User: The target is a bacterial FeoA domain protein: MTLAEAKEGKHFIVTATRSDEVTMQAVRFGIGEGARIGIAKNIKGGPVIIALNEMELAVGRDVAFQIDVSEVG

The starting nanobody is: DVQLQESGGGLVQAGGSLRLSCAASGSNYILSAMGWWRQAPGKEREFVARIDGFRDTDLADSVKGRFTISIDSAENTLALQMNRLKPEDTAVYYCFAKSGRDYWGQGTQVTVSS

Predicted structure:
């Protein structure tokens, strides 16, 4: 599934990024392949708010559709 | 890319309150911080407030205890609640967002009369 479909309150591992631009952005922010993330908020029409360690990031929908994730647990 | 649009500015008497909003539009971004800067006539732009990692808030000393920065997740907007306003708070207030580079809004005028 993509990050755009990830449900709030669940945890995920990033399994792939679909373009060079998204891969570079994801690596810059520490959410490249292998990263463990939580979903703080995912409201349709808005960004996906992800939790990473002690911080949150706002991921725009076009980027979220290009990040593949697998649910943990 | 993200586009930022401020709203909520206006004229208010000293001691009053205003709530600024900043809407982020677009879909191709990752944001790690958002915040507010302001610029009074004849002065350099100065820091007002920031949310880093969308959890850690930092406010300029001159506004601590009077201003609150928050994210409205239902509206996907950044908000700045400004209470007990003083004439020296008069400025154009700019929203900013951080994503590998800084993005800035066009600004909204806040005028505090005595």

Where does it sit?

Expert: Its CDR1 and CDR2 loops lie along the target strand from Met55 to Val59, beside helices bearing Gln25, Phe29 and Asp62. Numbering is sequential along each chain, not an antibody scheme. Every structure and binding verdict here is computed, not measured.

User: Would you keep a variant with S27P and L31H in CDR1 and S99G in CDR3?

Expert: Drop it; predicted binding suffers badly, and no reliable pose emerges. Binder Ser27 and Leu31 originally hydrogen-bond to the target's backbone, while Ser99 only grazes it. Proline lacks a backbone NH and may disrupt that pairing, but the mutations aren't separated.

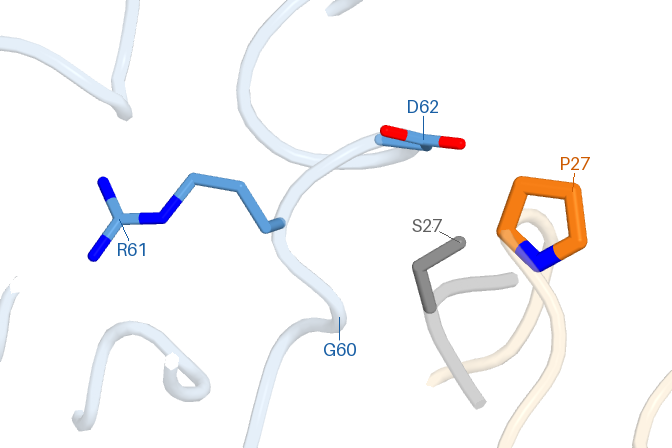
S27P near target Gly60, Arg61 and Asp62, with the old side chain gray, the new one orange and target residues blue. Each close-up shows one of several predicted models, with close polar atoms joined by dashes; some don't hold up in repeat predictions, and the text doesn't count them.

User: If N28V and I30G were made in CDR1, would binding suffer?

Expert: Yes, severely in the prediction, which finds no dependable pose. Binder Asn28 makes little contact, but Ile30 nestles among target Gln25, Phe29, Leu57, Val59 and Val63. Emptying that largely hydrophobic patch is the likelier cause.

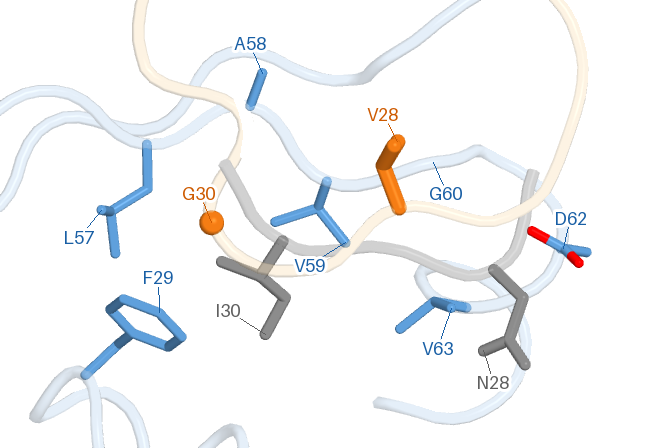
I30G and N28V near target Phe29, Leu57, Val59 and Val63.

User: Would S27H alone be worth adopting?

Expert: Not especially; predicted binding barely changes. Histidine still hydrogen-bonds to target Asp62 but loses serine's backbone pairing. New hydrogen bonds from binder Asn28 may compensate. The baseline stays.

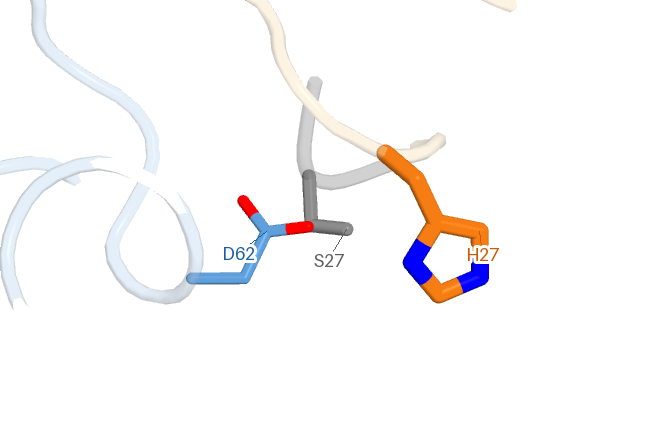
S27H beside target Asp62, with the old binder laid onto the new pose.

User: Keep or drop Y29S, in CDR1?

Expert: Drop it; modelled binding declines. Serine retains the backbone hydrogen bond to target Gly60 but loses tyrosine's packing against Pro47 and Gly60, suggesting that the ring matters.

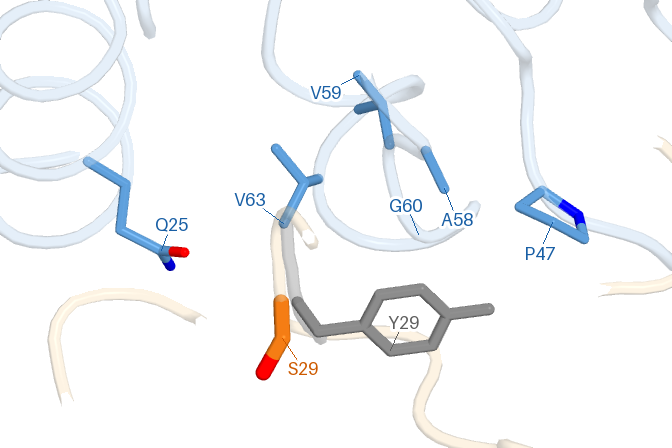
Y29S near target Pro47 and Gly60.

User: Would F54L in CDR2 with G100D in CDR3 hurt binding?

Expert: No, predicted binding actually improves, making this the baseline. Leucine keeps phenylalanine's contacts with target Glu56 and Ala58 and adds Leu57. Binder position 100 only brushes target Arg28 and Phe29, before and after. Aspartate might complement the arginine's charge, but neither mutation can take sole credit.

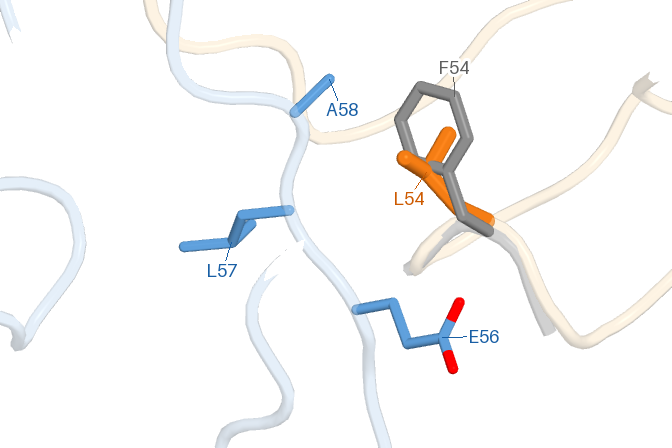
F54L beside target Glu56, Leu57 and Ala58.

User: Is G53F, in CDR2, worth keeping?

Expert: Not by itself; computed binding is about level, so the baseline stands. The ring packs against target Glu56 and Ala58, but glycine's backbone hydrogen bond to Glu56 goes, and binder Leu54 loses Leu57 and Ala58. It looks like an even trade.

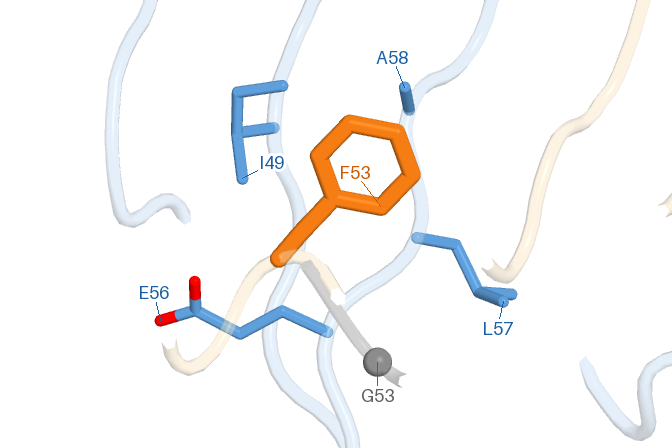
G53F near target Ile49, Glu56 and Ala58, with the old binder laid onto the new pose.

User: Would you keep Y29M, L31V and G53D together?

Expert: No; predicted binding falls sharply, without a credible pose. All three binder positions hydrogen-bond to the target's backbone in the baseline. Losing the tyrosine ring or placing aspartate near target Glu56 could each be costly.

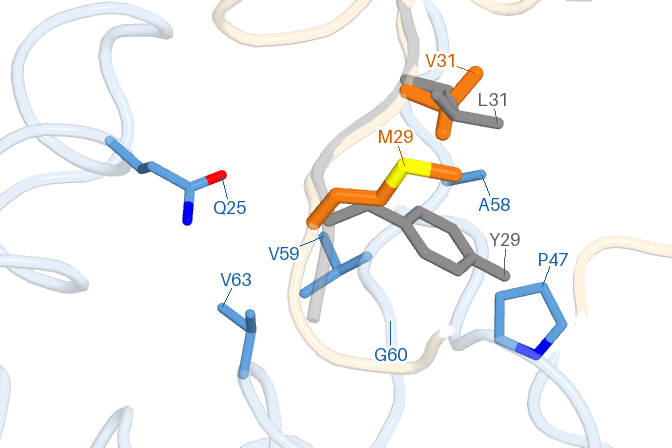
Y29M and L31V near target Pro47, Ala58 and Gly60.

User: Would binding suffer with I30S and L31G?

Expert: Yes, greatly, by the prediction, and the pose is unresolved. Serine is small and polar for the hydrophobic patch that binder Ile30 fills, and glycine may loosen the backbone that pairs with target Ala58.

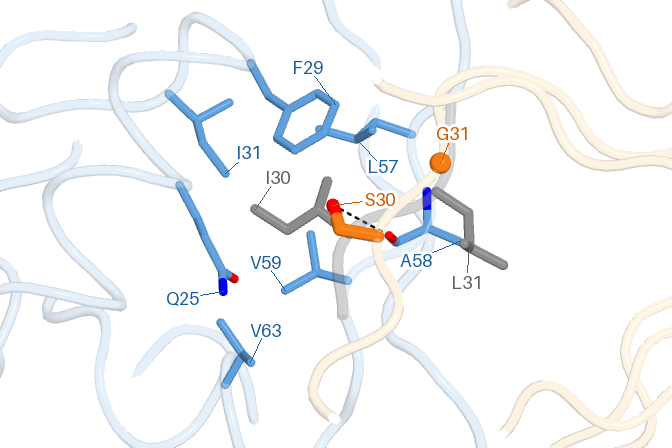
I30S and L31G near target Phe29, Leu57, Ala58 and Val63.

User: Would L31F be worth adopting?

Expert: Not especially; expected binding hardly moves, and the baseline remains. Either residue meets target Ala58 through a backbone hydrogen bond, which may explain the tolerance.

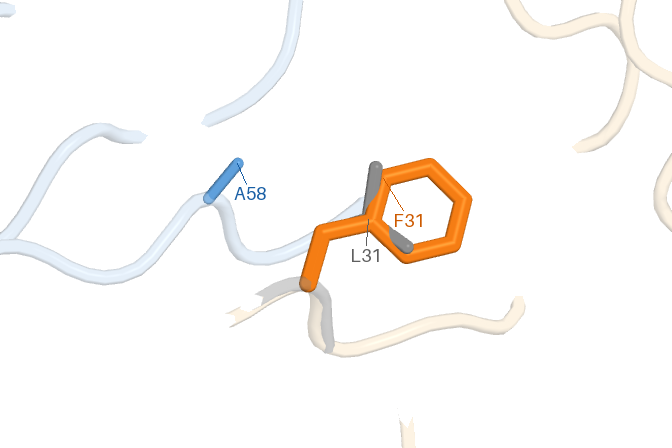
L31F beside target Ala58.

User: Keep or drop L31F and G53F combined with A33S in CDR1?

Expert: Keep them; predicted binding improves, giving a new baseline. Binder Phe53 trades glycine's hydrogen bond for packing on target Ile49, Glu56, Leu57 and Ala58, while Phe31 keeps its backbone bond. Position 33 has no steady contact either way. Each phenylalanine alone is neutral, so they may cooperate, or Ser33 may help indirectly.

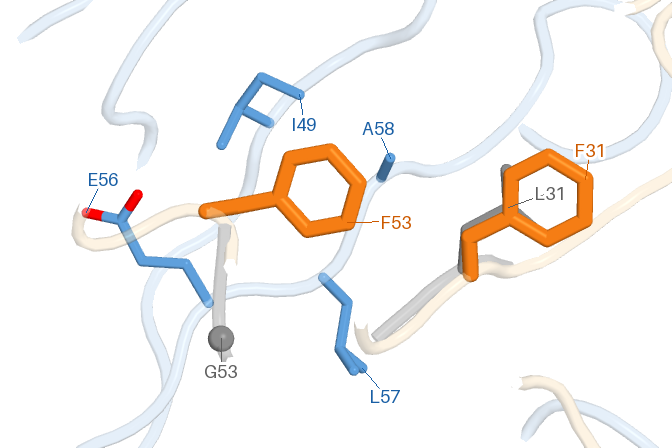
G53F and L31F near target Ile49, Glu56, Leu57 and Ala58, with the old binder laid onto the new pose.

User: Would L54F, restoring the original residue, cost any binding?

Expert: No, modelled binding improves, and this becomes the baseline. Leucine here packs only on target Glu56. Phenylalanine also reaches Lys41 and Ile49 and adds a backbone hydrogen bond to Glu56, while binder Arg55 engages target Glu54 and Met55. The ring lacks those extra contacts in the starting design, so its value probably depends on neighbors such as binder Phe53.

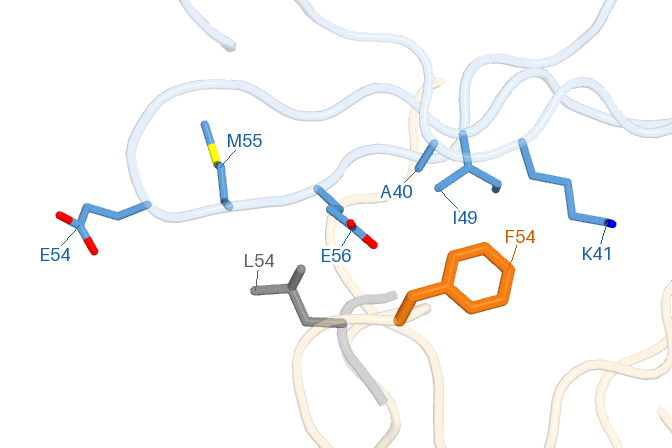
L54F near target Lys41, Ile49 and Glu56.

User: Are N28T and S32Y in CDR1, plus D52N in CDR2, worth keeping?

Expert: Not especially; predicted binding is much the same, so the baseline holds. Binder positions 28 and 52 stay peripheral. Tyr32 packs on target Phe29, Met55 and Leu57, where serine makes only glancing contact, but binder Phe54 loses its packing on Glu56, perhaps offsetting that.

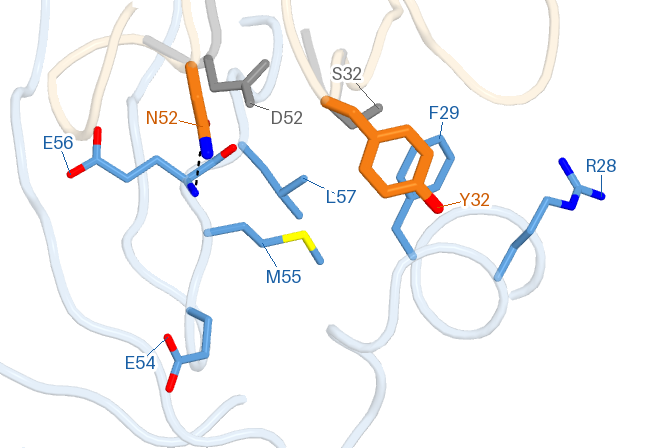
S32Y and D52N near target Phe29, Met55, Glu56 and Leu57.

User: Would you keep S27K, I30Y and R55W?

Expert: Drop them; computed binding is far poorer, with no trustworthy pose. Tyrosine may be too bulky for binder Ile30's niche, lysine brings positive charge near target Arg61, and tryptophan removes Arg55's charge beside target Glu54 and Glu56. Any could contribute.

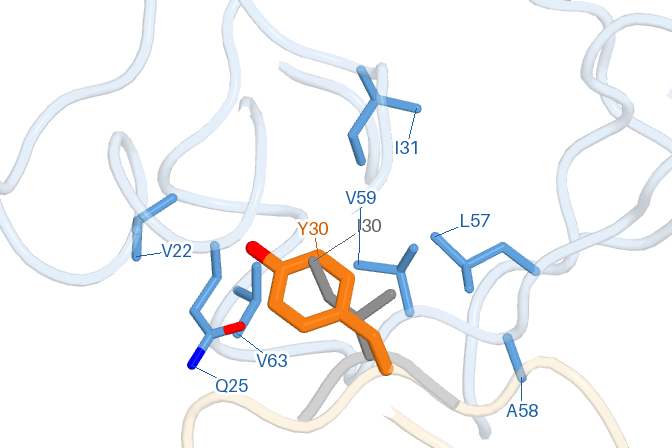
I30Y near target Gln25, Leu57, Val59 and Val63.

User: Would Y29N weaken binding?

Expert: Yes, drastically in the prediction, leaving no convincing pose. Binder Tyr29 covers target Pro47, Ala58 and Gly60, a surface that a small polar amide probably cannot cover as well.

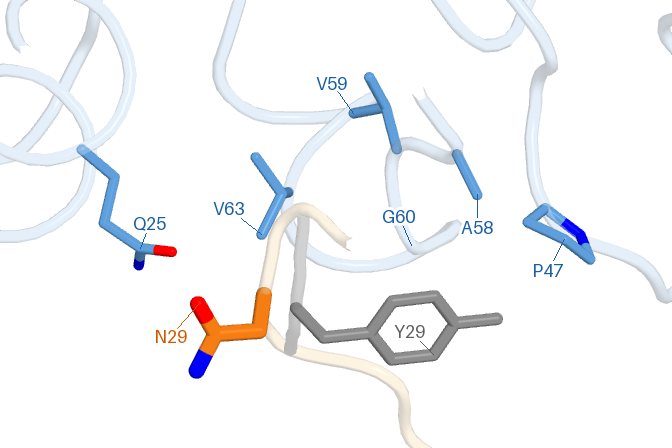
Y29N near target Pro47, Ala58 and Gly60.

User: Is F31L with F53N and D100G worth adopting?

Expert: No, predicted binding declines steeply. Binder Leu31 keeps its backbone bond, and position 100 stays marginal. Asn53 hydrogen-bonds to target Glu56 and touches Met55, but the ring's broad packing disappears, and binder Phe54 loses Lys41 and Ile49. That fits the two rings working together, though the mutations aren't isolated.

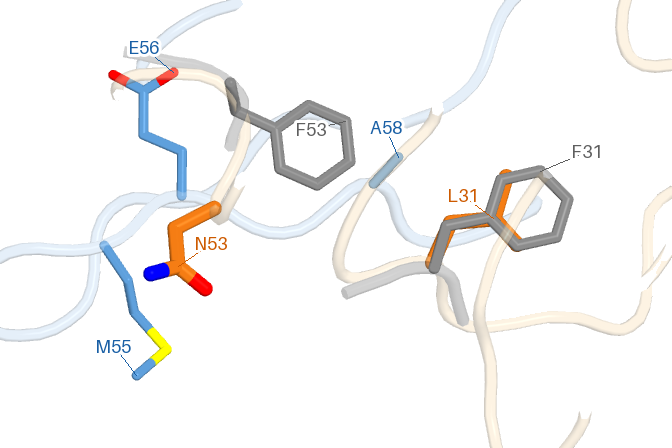
F53N and F31L near target Met55, Glu56 and Ala58, with the old binder laid onto the new pose.

User: Keep or drop Y29K?

Expert: Drop it; modelled binding suffers heavily. The backbone bond to target Gly60 survives, but packing on Pro47, Ala58 and Gly60 vanishes. A flexible, charged chain seems a poor substitute for the ring.

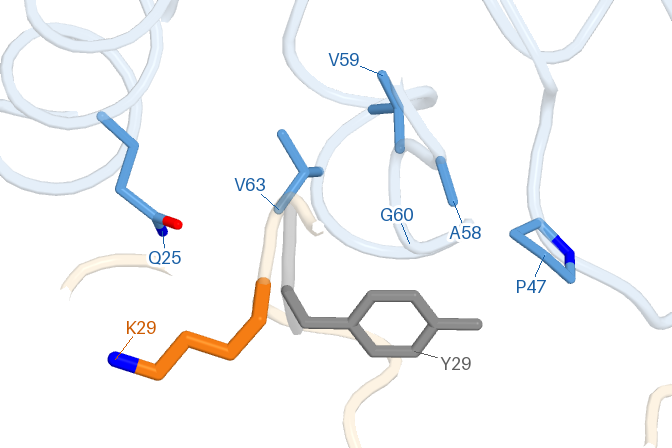
Y29K near target Pro47, Ala58 and Gly60.

User: Which design is best overall?

Expert: The one carrying L31F, A33S, G53F and G100D, predicted with a confident interface to bind far better than the start: DVQLQESGGGLVQAGGSLRLSCAASGSNYIFSSMGWWRQAPGKEREFVARIDFFRDTDLADSVKGRFTISIDSAENTLALQMNRLKPEDTAVYYCFAKSDRDYWGQGTQVTVSS

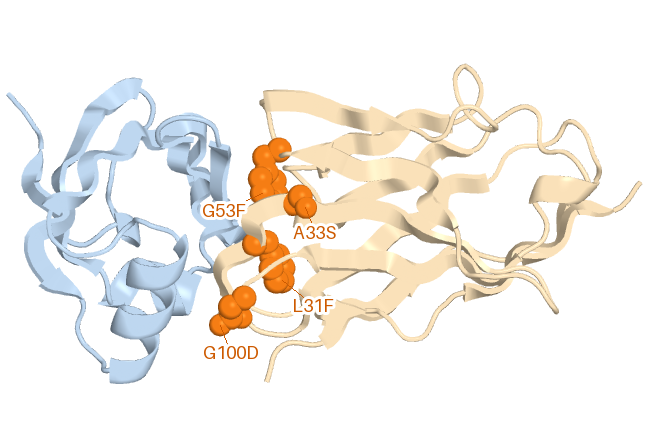
The final complex, with the target pale blue, the binder pale orange and side chains that differ from the start as orange spheres.

User: What does this target want from a binder?

Expert: The predictions favor a CDR1 whose backbone pairs with target Ala58 and Gly60 through Asp62. They favor tyrosine at binder position 29, over target Pro47, and isoleucine at 30, against target Phe29, Leu57 and Val63. Position 31 accepts leucine or phenylalanine, and 27 serine or histidine.

In CDR2, they favor phenylalanines at 53 and 54, covering target Ile49 and Glu56, with Arg55 beside the acidic residues. Binder Ser33 and Asp100 accompany gains, but their own roles are unclear.

Avoid small polar or charged replacements for binder Tyr29. Be wary of shrinking or enlarging Ile30, or putting polar residues at 53, although that evidence comes only from combined mutations.